Editing a nanobody against an HTH cro/C1-type domain-containing protein

The target is an HTH cro/C1-type domain-containing protein, with this sequence: MMNIIIQRAIDIAGSQKKLADLCGVAQPTVWRWLHGGGIDARYVMKIVSATNGKLKPADIRPDLAQLLEANNTVA

The starting nanobody, numbered sequentially along the chain like the target, is: QVQLQESGGGLVQAGGSLRLSCAASGNTSSIRYTGWYRQAPGKERELVAGISRGGSTFYADSVKGRFTISRDNAKNTVYLQMNSLKPEDTAVYYCAVGVRRPDNPYEGDDYWGQGTQVTVSS

Predicted structure:
């Protein structure tokens, strides 16, 4: 079961390696994200930045979106 | 909870072959991917090959064309066929699985085997 949102992040960044470099992780970490590994909350905003904001926190971790956006606005 | 048992390590001359096995037991239906990692003395553990539940594979550049990962679902076992072995492949090899957490598909846990030594002599 492939993570469609991570595949989209990979497509925007150009490759798994490029996404990994932009997020400060090794390429195997992106491979694990793509194939159902958990995405640690600390990388959600790095993925957002790596996609130039084309993906939002809620796209990547919908379960944490409110918490990840709390530093801007308390909901 | 998943338990893993590695086997198949040993001593082999350069150019030789070994086949590692990783047998999984427990809640194996929750496994999303299986990986073979290796750690040489003084080095960080690295993923050398992985296979997802859907059959997608990953290989580190250093092993592409020499190592093959495969899975036997009936036995809940993942294999790493290692051909054309080199002294730099010497390491402890670990099997690990990523599993799905109940109630939260965005979180995952990893379970690790105890490791098996592979030594490639020149």
């Amino acid at each position: 079961m492939m993570n469609i949102i991570i595949q989209r992040a990979i497509d925007i960044a150009g490759s798994q390696k490029k996404l990994a470099d932009l997020c400060g992780v090794a390429q195997p970490t992106v491979w694990r994200w793509l194939h159902g590994g958990g995405i640690d909350a600390r990388y959600v905003m790095k993925i957002v930045s790596a996609t130039n904001g084309k993906l939002k926190p809620a796209d990547i971790r919908p379960d944490l979106a409110q918490l990840l956006e709390a530093n801007n606005t308390v909901a | 909870q998943v338990q893993l048992q590695e086997s198949g390590g040993g001593l082999v001359q350069a150019g030789g072959s070994l086949r590692l096995s990783c047998a999984a037991s427990g809640n194996t239906s929750s496994i999303r991917y299986t990986g073979w990692y290796r750690q040489a003395p003084g080095k960080e553990r690295e993923l050398v090959a992985g296979i997802s539940r859907g059959g997608s594979t990953f290989y580190a550049d250093s092993v592409k064309g020499r190592f093959t990962i495969s899975r036997d679902n009936a036995k809940n076992t993942v294999y790493l066929q290692m051909n054309s072995l080199k002294p730099e492949d010497t390491a402890v090899y670990y099997c690990a699985v990523g599993v799905r957490r109940p109630d939260n598909p965005y979180e995952g846990d990893d379970y690790w085997g105890q490791g098996t030594q592979v030594t490639v002599s020149s």

All structures and binding effects described here are computed predictions rather than measurements.

Step 1 is Tyr106Gln, in the binder's CDR3, where the tyrosine rests against the target's Arg61, Pro62 and Asp63. The Tyr106Gln variant is predicted to lose a great deal of affinity. It has no reliable modelled pose, so the cause is uncertain, though a polar amide may be a poor substitute for the ring on this patch. The starting design remains the running best.

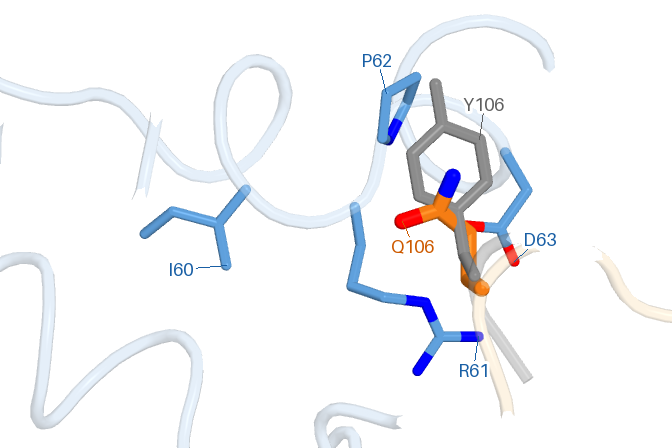
Tyr106Gln beside target Arg61, Pro62 and Asp63, with the old side chain gray, the new one orange and target residues blue, as in all the close-ups. Here and below, any dashes link polar atoms that lie close in one sampled model; the description keeps to bonds found in a majority of the models.

Step 2 is Ser52Trp/Gly108Leu. Ser52, in CDR2, sits against target Trp31 and His35, while Gly108 in CDR3 grazes target Gly38. Adding this pair should make binding much weaker. The variant cannot be placed with confidence. Both edits put bulk where there was little, so crowding is plausible at either site, and both are dropped.

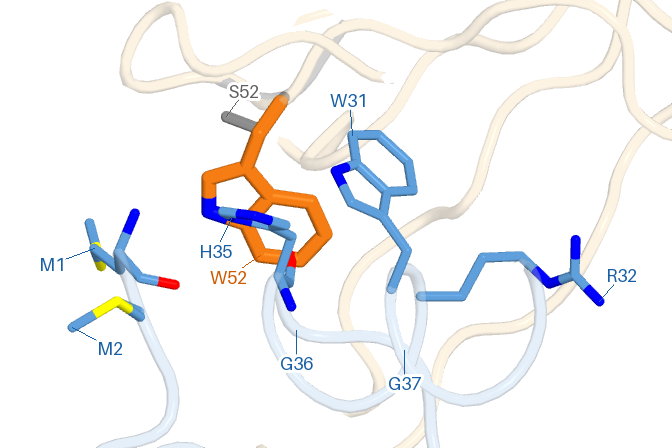
Ser52Trp near target Trp31 and His35, with the variant laid onto the earlier design's pose.

Step 3 is Tyr33Trp/Ser52Tyr. The binder's Tyr33, in CDR1, lies against target Trp31, Arg32 and Gly37, and Ser52 shares the Trp31 contact. Compared with the running best, this binder shows a large predicted loss of affinity. Again no dependable pose emerges. Enlarging both side chains around the same tryptophan may overfill the space, and neither edit is kept.

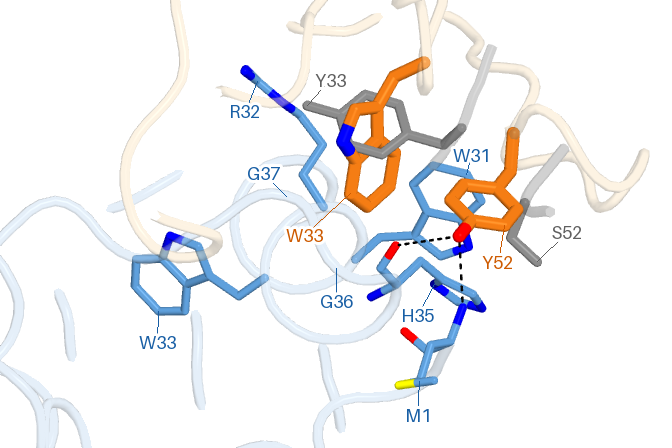
Tyr33Trp/Ser52Tyr around target Trp31, Arg32, His35 and Gly37.

Step 4 is Phe58Val, in CDR2, where the ring contacts target Pro28 and Trp31. The Phe58Val variant is predicted to gain affinity. Valine keeps those contacts and adds target Gln27, although the binder's Asn104 loses its hydrogen bond to target Asp63 and Tyr106 leaves target Arg61. A compact nonpolar group may settle more comfortably against the proline and tryptophan. This becomes the running best.

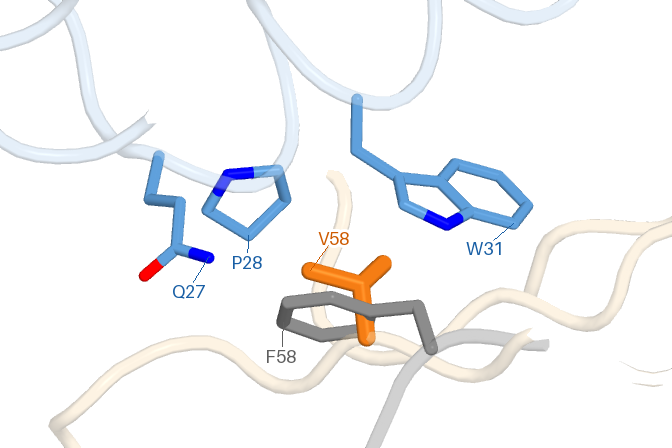
Phe58Val against target Gln27, Pro28 and Trp31.

Step 5 is Tyr33Leu. In the running best, this tyrosine touches target Trp31, Arg32, His35 and Gly37. With leucine there, binding is expected to be weaker. The Gly37 contact goes, and the CDR3 contacts lost in step 4 return, along with a hydrogen bond from binder Tyr37 to target Arg32. These apparently cannot make up for the reach and flat face of the ring, so Tyr33 stays.

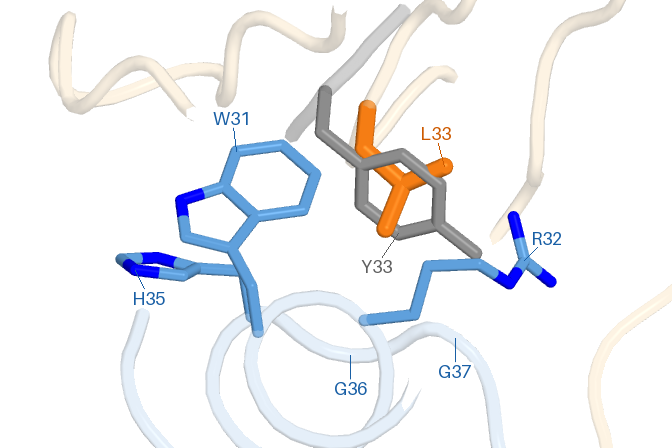
Tyr33Leu among target Trp31, Arg32, His35 and Gly37.

Step 6 is Arg32Asn/Val58Phe. The binder's own Arg32, in CDR1, hydrogen bonds to the backbone of target Gly36, and Val58 meets target Gln27, Pro28 and Trp31. Relative to the running best, predicted affinity is about unchanged. Asparagine makes the same backbone bond, phenylalanine covers the same patch, and CDR3 regains its contacts with target Arg61 and Asp63. Since valine beat phenylalanine in step 4, the edits may offset each other, but asparagine is not tested alone. Neither is carried forward.

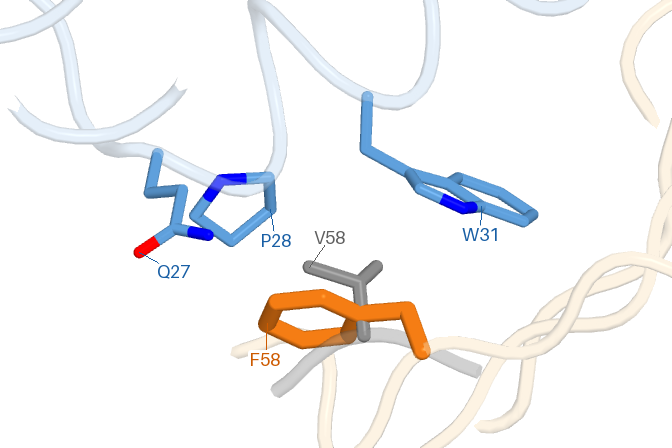
Val58Phe against target Gln27, Pro28 and Trp31.

Step 7 is Tyr59Ser/Tyr106Trp. Tyr59, in CDR2, only brushes target Pro28, and Tyr106 rests on target Pro62 and Asp63. The variant is predicted to keep roughly the same affinity. Each new residue touches what the old one did, which suggests that position 59 is peripheral and that the larger ring at 106 finds nothing extra to hold. The running best is unchanged.

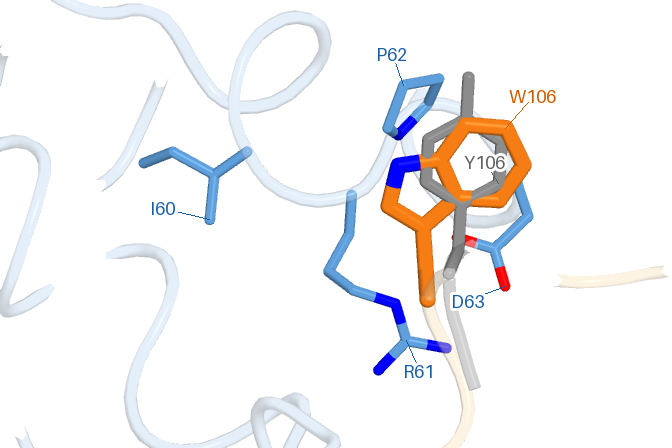
Tyr106Trp beside target Arg61, Pro62 and Asp63.

Step 8 is Val58Ile, which adds one carbon to the side chain facing target Gln27, Pro28 and Trp31. This edit should make binding weaker. Isoleucine touches the same residues and binder Tyr106 regains target Arg61, so the contacts do not explain the loss. The site may be sensitive to exact shape, and valine stays.

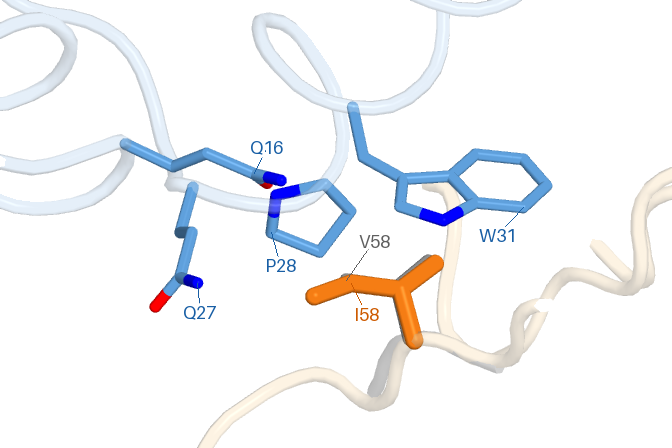
Val58Ile next to target Gln27, Pro28 and Trp31.

Step 9 is Thr57Ile/Glu107Leu. Thr57, in CDR2, is at the fringe of target Trp31. Glu107, in CDR3, began with a salt bridge to target Arg61 but now only skims that residue and Gly38. Against the running best, this binder shows a predicted gain in affinity. Both new side chains remain marginal, with Leu107 also brushing target Asp63, while binder Arg32 picks up target Met1. Removing an acid that has lost its salt bridge and lies near Asp63 could help, but neither edit can be credited alone. Both enter the running best.

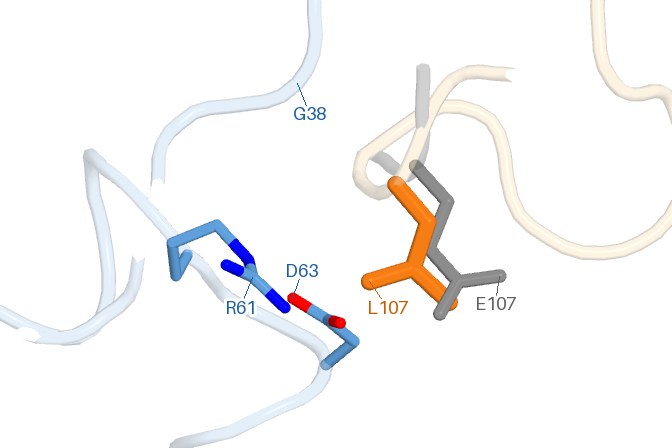
Glu107Leu near target Gly38, Arg61 and Asp63.

Step 10 is Ser56Ile/Tyr106Lys. Ser56, in CDR2, hydrogen bonds to target Trp31 and His35, and Tyr106 still lies on target Pro62 and Asp63. The variant is predicted to lose much of its affinity. Isoleucine touches His35 without hydrogen bonding, and lysine leaves the tyrosine's patch for a faint contact with target Asn3. Binder Asp110 gains a salt bridge to target Arg32. Branched bulk at 56 or a poorly partnered charge at 106 could be responsible, and both edits are discarded.

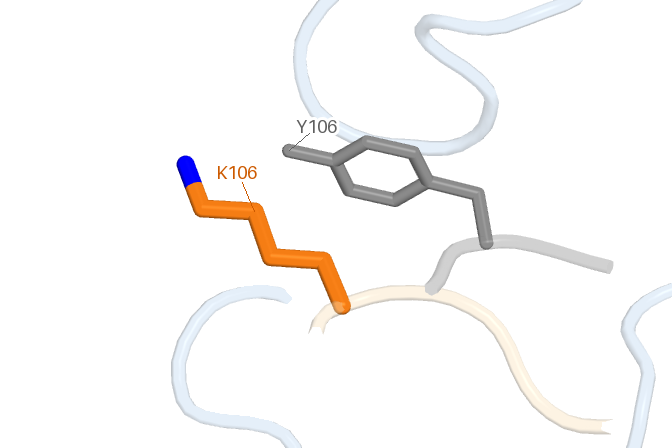
Tyr106Lys, with the old binder laid onto the new pose and no target residue close enough to draw.

Step 11 is Ser56Pro, replacing the same hydroxyl that bonds to target Trp31 and His35. The edit should make little difference to binding. Proline leans on His35, and new hydrogen bonds link binder Ser52 to target His35 and binder Tyr37 to target Arg32, while contacts with target Met1 and Pro62 slip away. The bonds from Ser56 therefore seem replaceable when neighbors can adjust. With no gain, serine is retained.

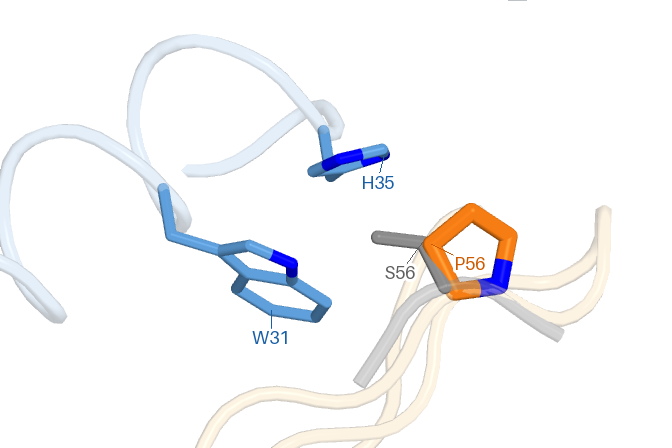
Ser56Pro beside target Trp31 and His35.

Step 12 is Tyr33Lys, at the ring lying among target Trp31, Arg32, His35 and Gly37. Compared with the running best, the computed affinity falls sharply. No trustworthy pose is found. Lysine lacks the flat packing surface and would bring a positive charge close to the target's Arg32, either of which might hurt. The edit is dropped.

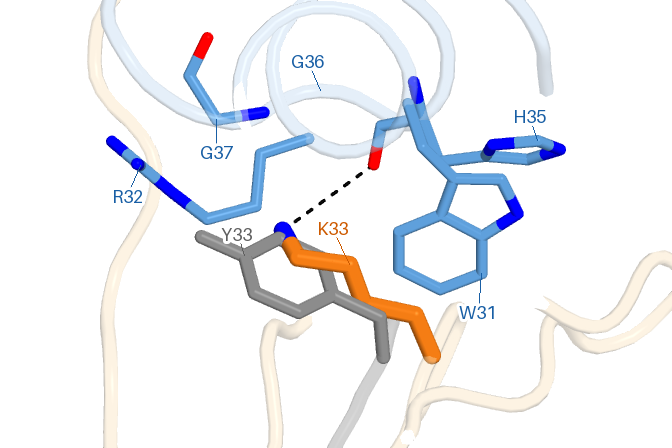
Tyr33Lys near target Trp31, Arg32, His35 and Gly37.

Step 13 is Tyr33Trp, this time alone, at that same cluster of target residues. The variant is predicted to lose a large amount of affinity. Tryptophan still meets target Trp31, Arg32 and Gly37, but no longer His35. Together with leucine and lysine, this suggests that the site suits tyrosine's particular shape, and perhaps its hydroxyl, more than aromatic or hydrophobic character in general. Tyr33 stays.

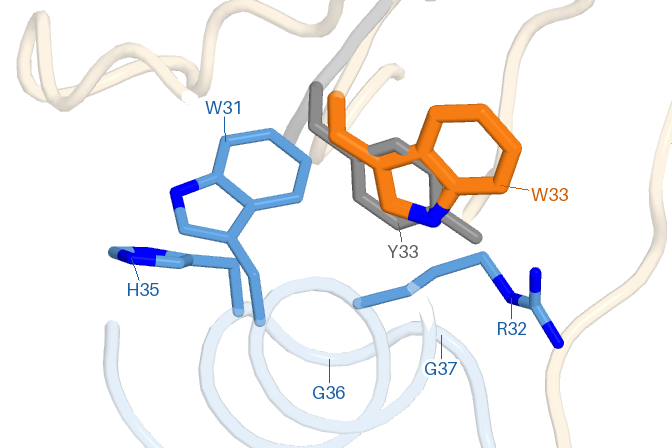
Tyr33Trp among target Trp31, Arg32, His35 and Gly37.

Step 14 is Ser56Thr/Tyr106Trp, changing the serine bonded to target Trp31 and His35 and the tyrosine on target Pro62 and Asp63. Adding these edits should weaken binding. Threonine keeps the His35 bond but loses the one to Trp31. Trp106 contacts target Arg61 and Pro62 and makes a main-chain hydrogen bond with target Ile39, and binder Asp110 again pairs with target Arg32. Tryptophan was tolerated in step 7, which casts some suspicion on threonine's branch, though the background differs. Neither is kept.

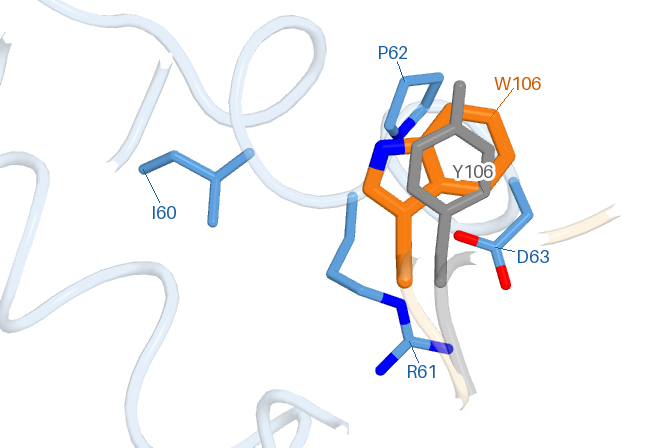
Tyr106Trp beside target Arg61, Pro62 and Asp63.

Step 15 is Val58Met, where valine now contacts target Pro28 and Trp31. Next to the running best, this binder shows a large predicted drop in affinity. Methionine touches the same residues, while binder Leu107 gains packing on target Arg61 and binder Arg32 loses target Met1. Those shifts hardly account for so large an effect. A long, flexible chain may fit less well than a compact one, and Val58 is retained.

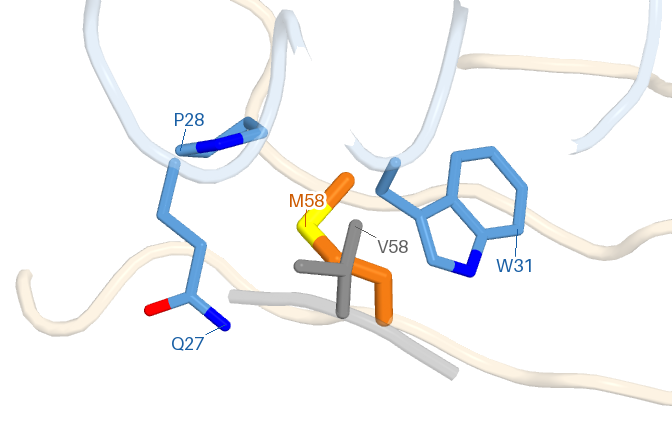
Val58Met against target Pro28 and Trp31.

Step 16 is Ile51Leu/Tyr106Gly. Ile51, in CDR2, has only a glancing contact with target Trp31, and Tyr106 sits on target Pro62 and Asp63. The variant is expected to hold about the same affinity. Leucine stays marginal, the backbone of Gly106 hydrogen bonds to target Asn3, and binder Tyr37 and Asp110 both engage target Arg32. In this background the ring at 106 appears dispensable, perhaps because the loop can settle elsewhere. The running best stands.

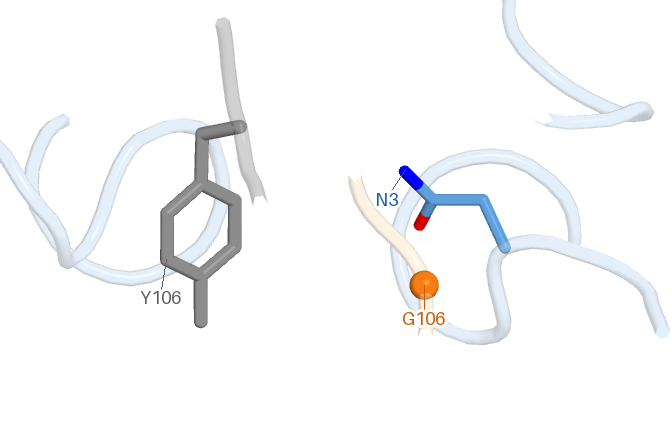
Tyr106Gly near target Asn3, with the old binder laid onto the new pose.

Step 17 is Val58Pro/Leu107Phe. Val58 meets target Pro28 and Trp31, and Leu107 lightly touches target Gly38, Arg61 and Asp63. This pair should make binding far weaker. Proline keeps valine's contacts, phenylalanine only grazes target Gly36 and Gly38, and binder Ser56 loses its bond to target His35. In the framework, binder Glu44 gains a salt bridge to target Arg42 and Leu47 reaches target Arg32. Proline may distort the CDR2 strand, or the ring may displace CDR3. Both are dropped.

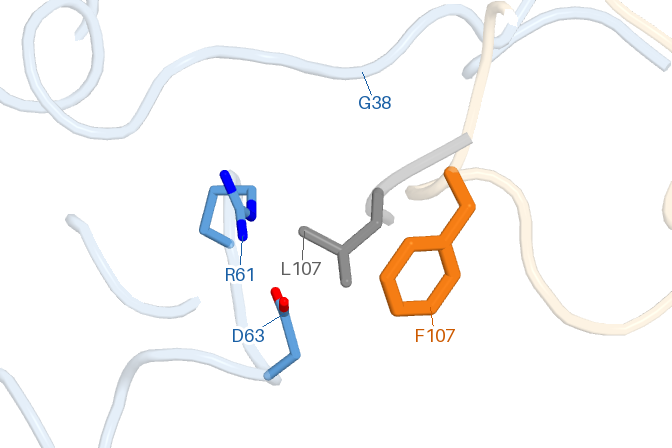
Leu107Phe near target Gly38, Arg61 and Asp63.

Step 18 is Tyr106Met/Gly108Ala. Tyr106 lies on target Pro62 and Asp63, and Gly108 skims target Gly36 and Gly38. In comparison to the running best, this binder shows a gain in predicted affinity. Met106 takes up a different site, against target Met1, Asn3 and Ile4, and Ala108 forms a main-chain hydrogen bond with target Gly36. Binder Asp110 pairs with target Arg32, while Ser56 loses its His35 bond. Methionine plausibly suits the nonpolar side chains at the target's N-terminus, and alanine may steady the loop, but their shares cannot be separated. The pair joins the running best.

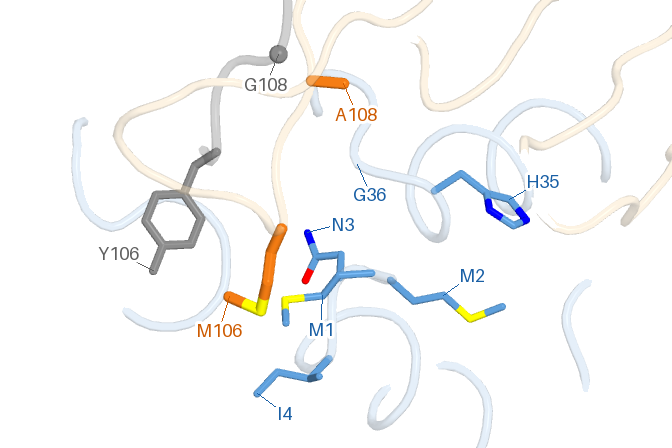
Tyr106Met/Gly108Ala near target Met1, Asn3, Ile4 and Gly36, with the old binder laid onto the new pose.

Step 19 is Ser52Tyr on its own, at the serine tucked against target Trp31 and His35. The Ser52Tyr variant is predicted to lose affinity heavily. The model cannot place it reliably, as with the other aromatic replacements here, which suggests there is no room for a ring. Ser52 stays.

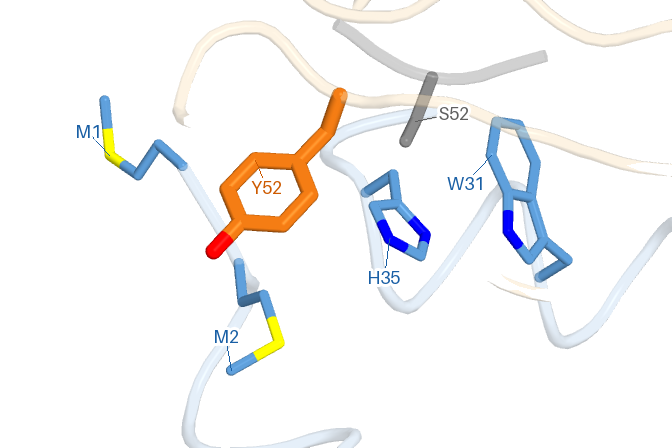
Ser52Tyr near target Met1, Met2, Trp31 and His35.

The overall best is the step 18 design, carrying Thr57Ile/Phe58Val/Tyr106Met/Glu107Leu/Gly108Ala. It has a confidently modelled interface and is predicted to bind far better than the start.

Its sequence is: QVQLQESGGGLVQAGGSLRLSCAASGNTSSIRYTGWYRQAPGKERELVAGISRGGSIVYADSVKGRFTISRDNAKNTVYLQMNSLKPEDTAVYYCAVGVRRPDNPMLADDYWGQGTQVTVSS

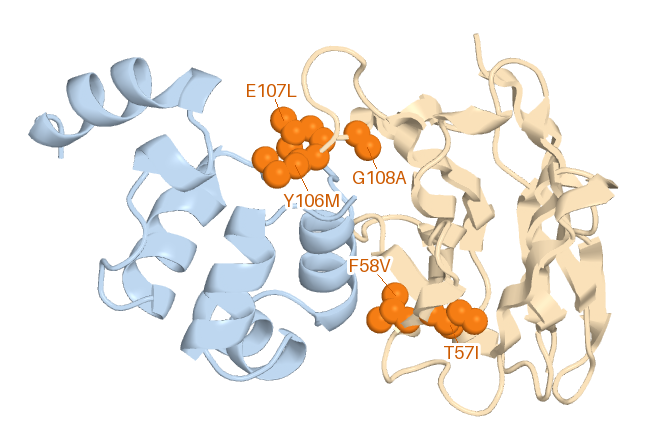
The whole final complex, with the target pale blue, the binder pale orange and the side chains that differ from the start as orange spheres.

The predictions favor a binder that fits closely around the target's helical Pro28, Trp31, Arg32 and His35. On the binder, that means tyrosine at 33, a small residue such as serine at 52 and valine at 58, with framework Leu47 also on target Pro28. Position 56 accepts serine or proline, while both variants with a branched residue there fare worse, each alongside another edit.

In CDR3, the predictions favor methionine at 106 paired with alanine at 108, giving nonpolar packing on target Met1 and Ile4 and a backbone bond to Gly36. Binder Pro105 and Arg32 also meet target Met1. Leucine at 107 and isoleucine at 57 are favored as a pair, though both sit at the edge of the interface. The salt bridge from binder Asp110 to target Arg32 is part of the best design, but it appears in weaker ones too, so it is a poor guide by itself.

The changes to avoid, by these predictions, are leucine, lysine or tryptophan at 33, aromatic rings at 52, and isoleucine or methionine at 58. Glutamine at 106 is also disfavored in the starting design, while lysine at 106, proline at 58, phenylalanine at 107 and leucine at 108 are suspect only as members of losing pairs. Around target Trp31, the models prefer a well-matched shape to added bulk.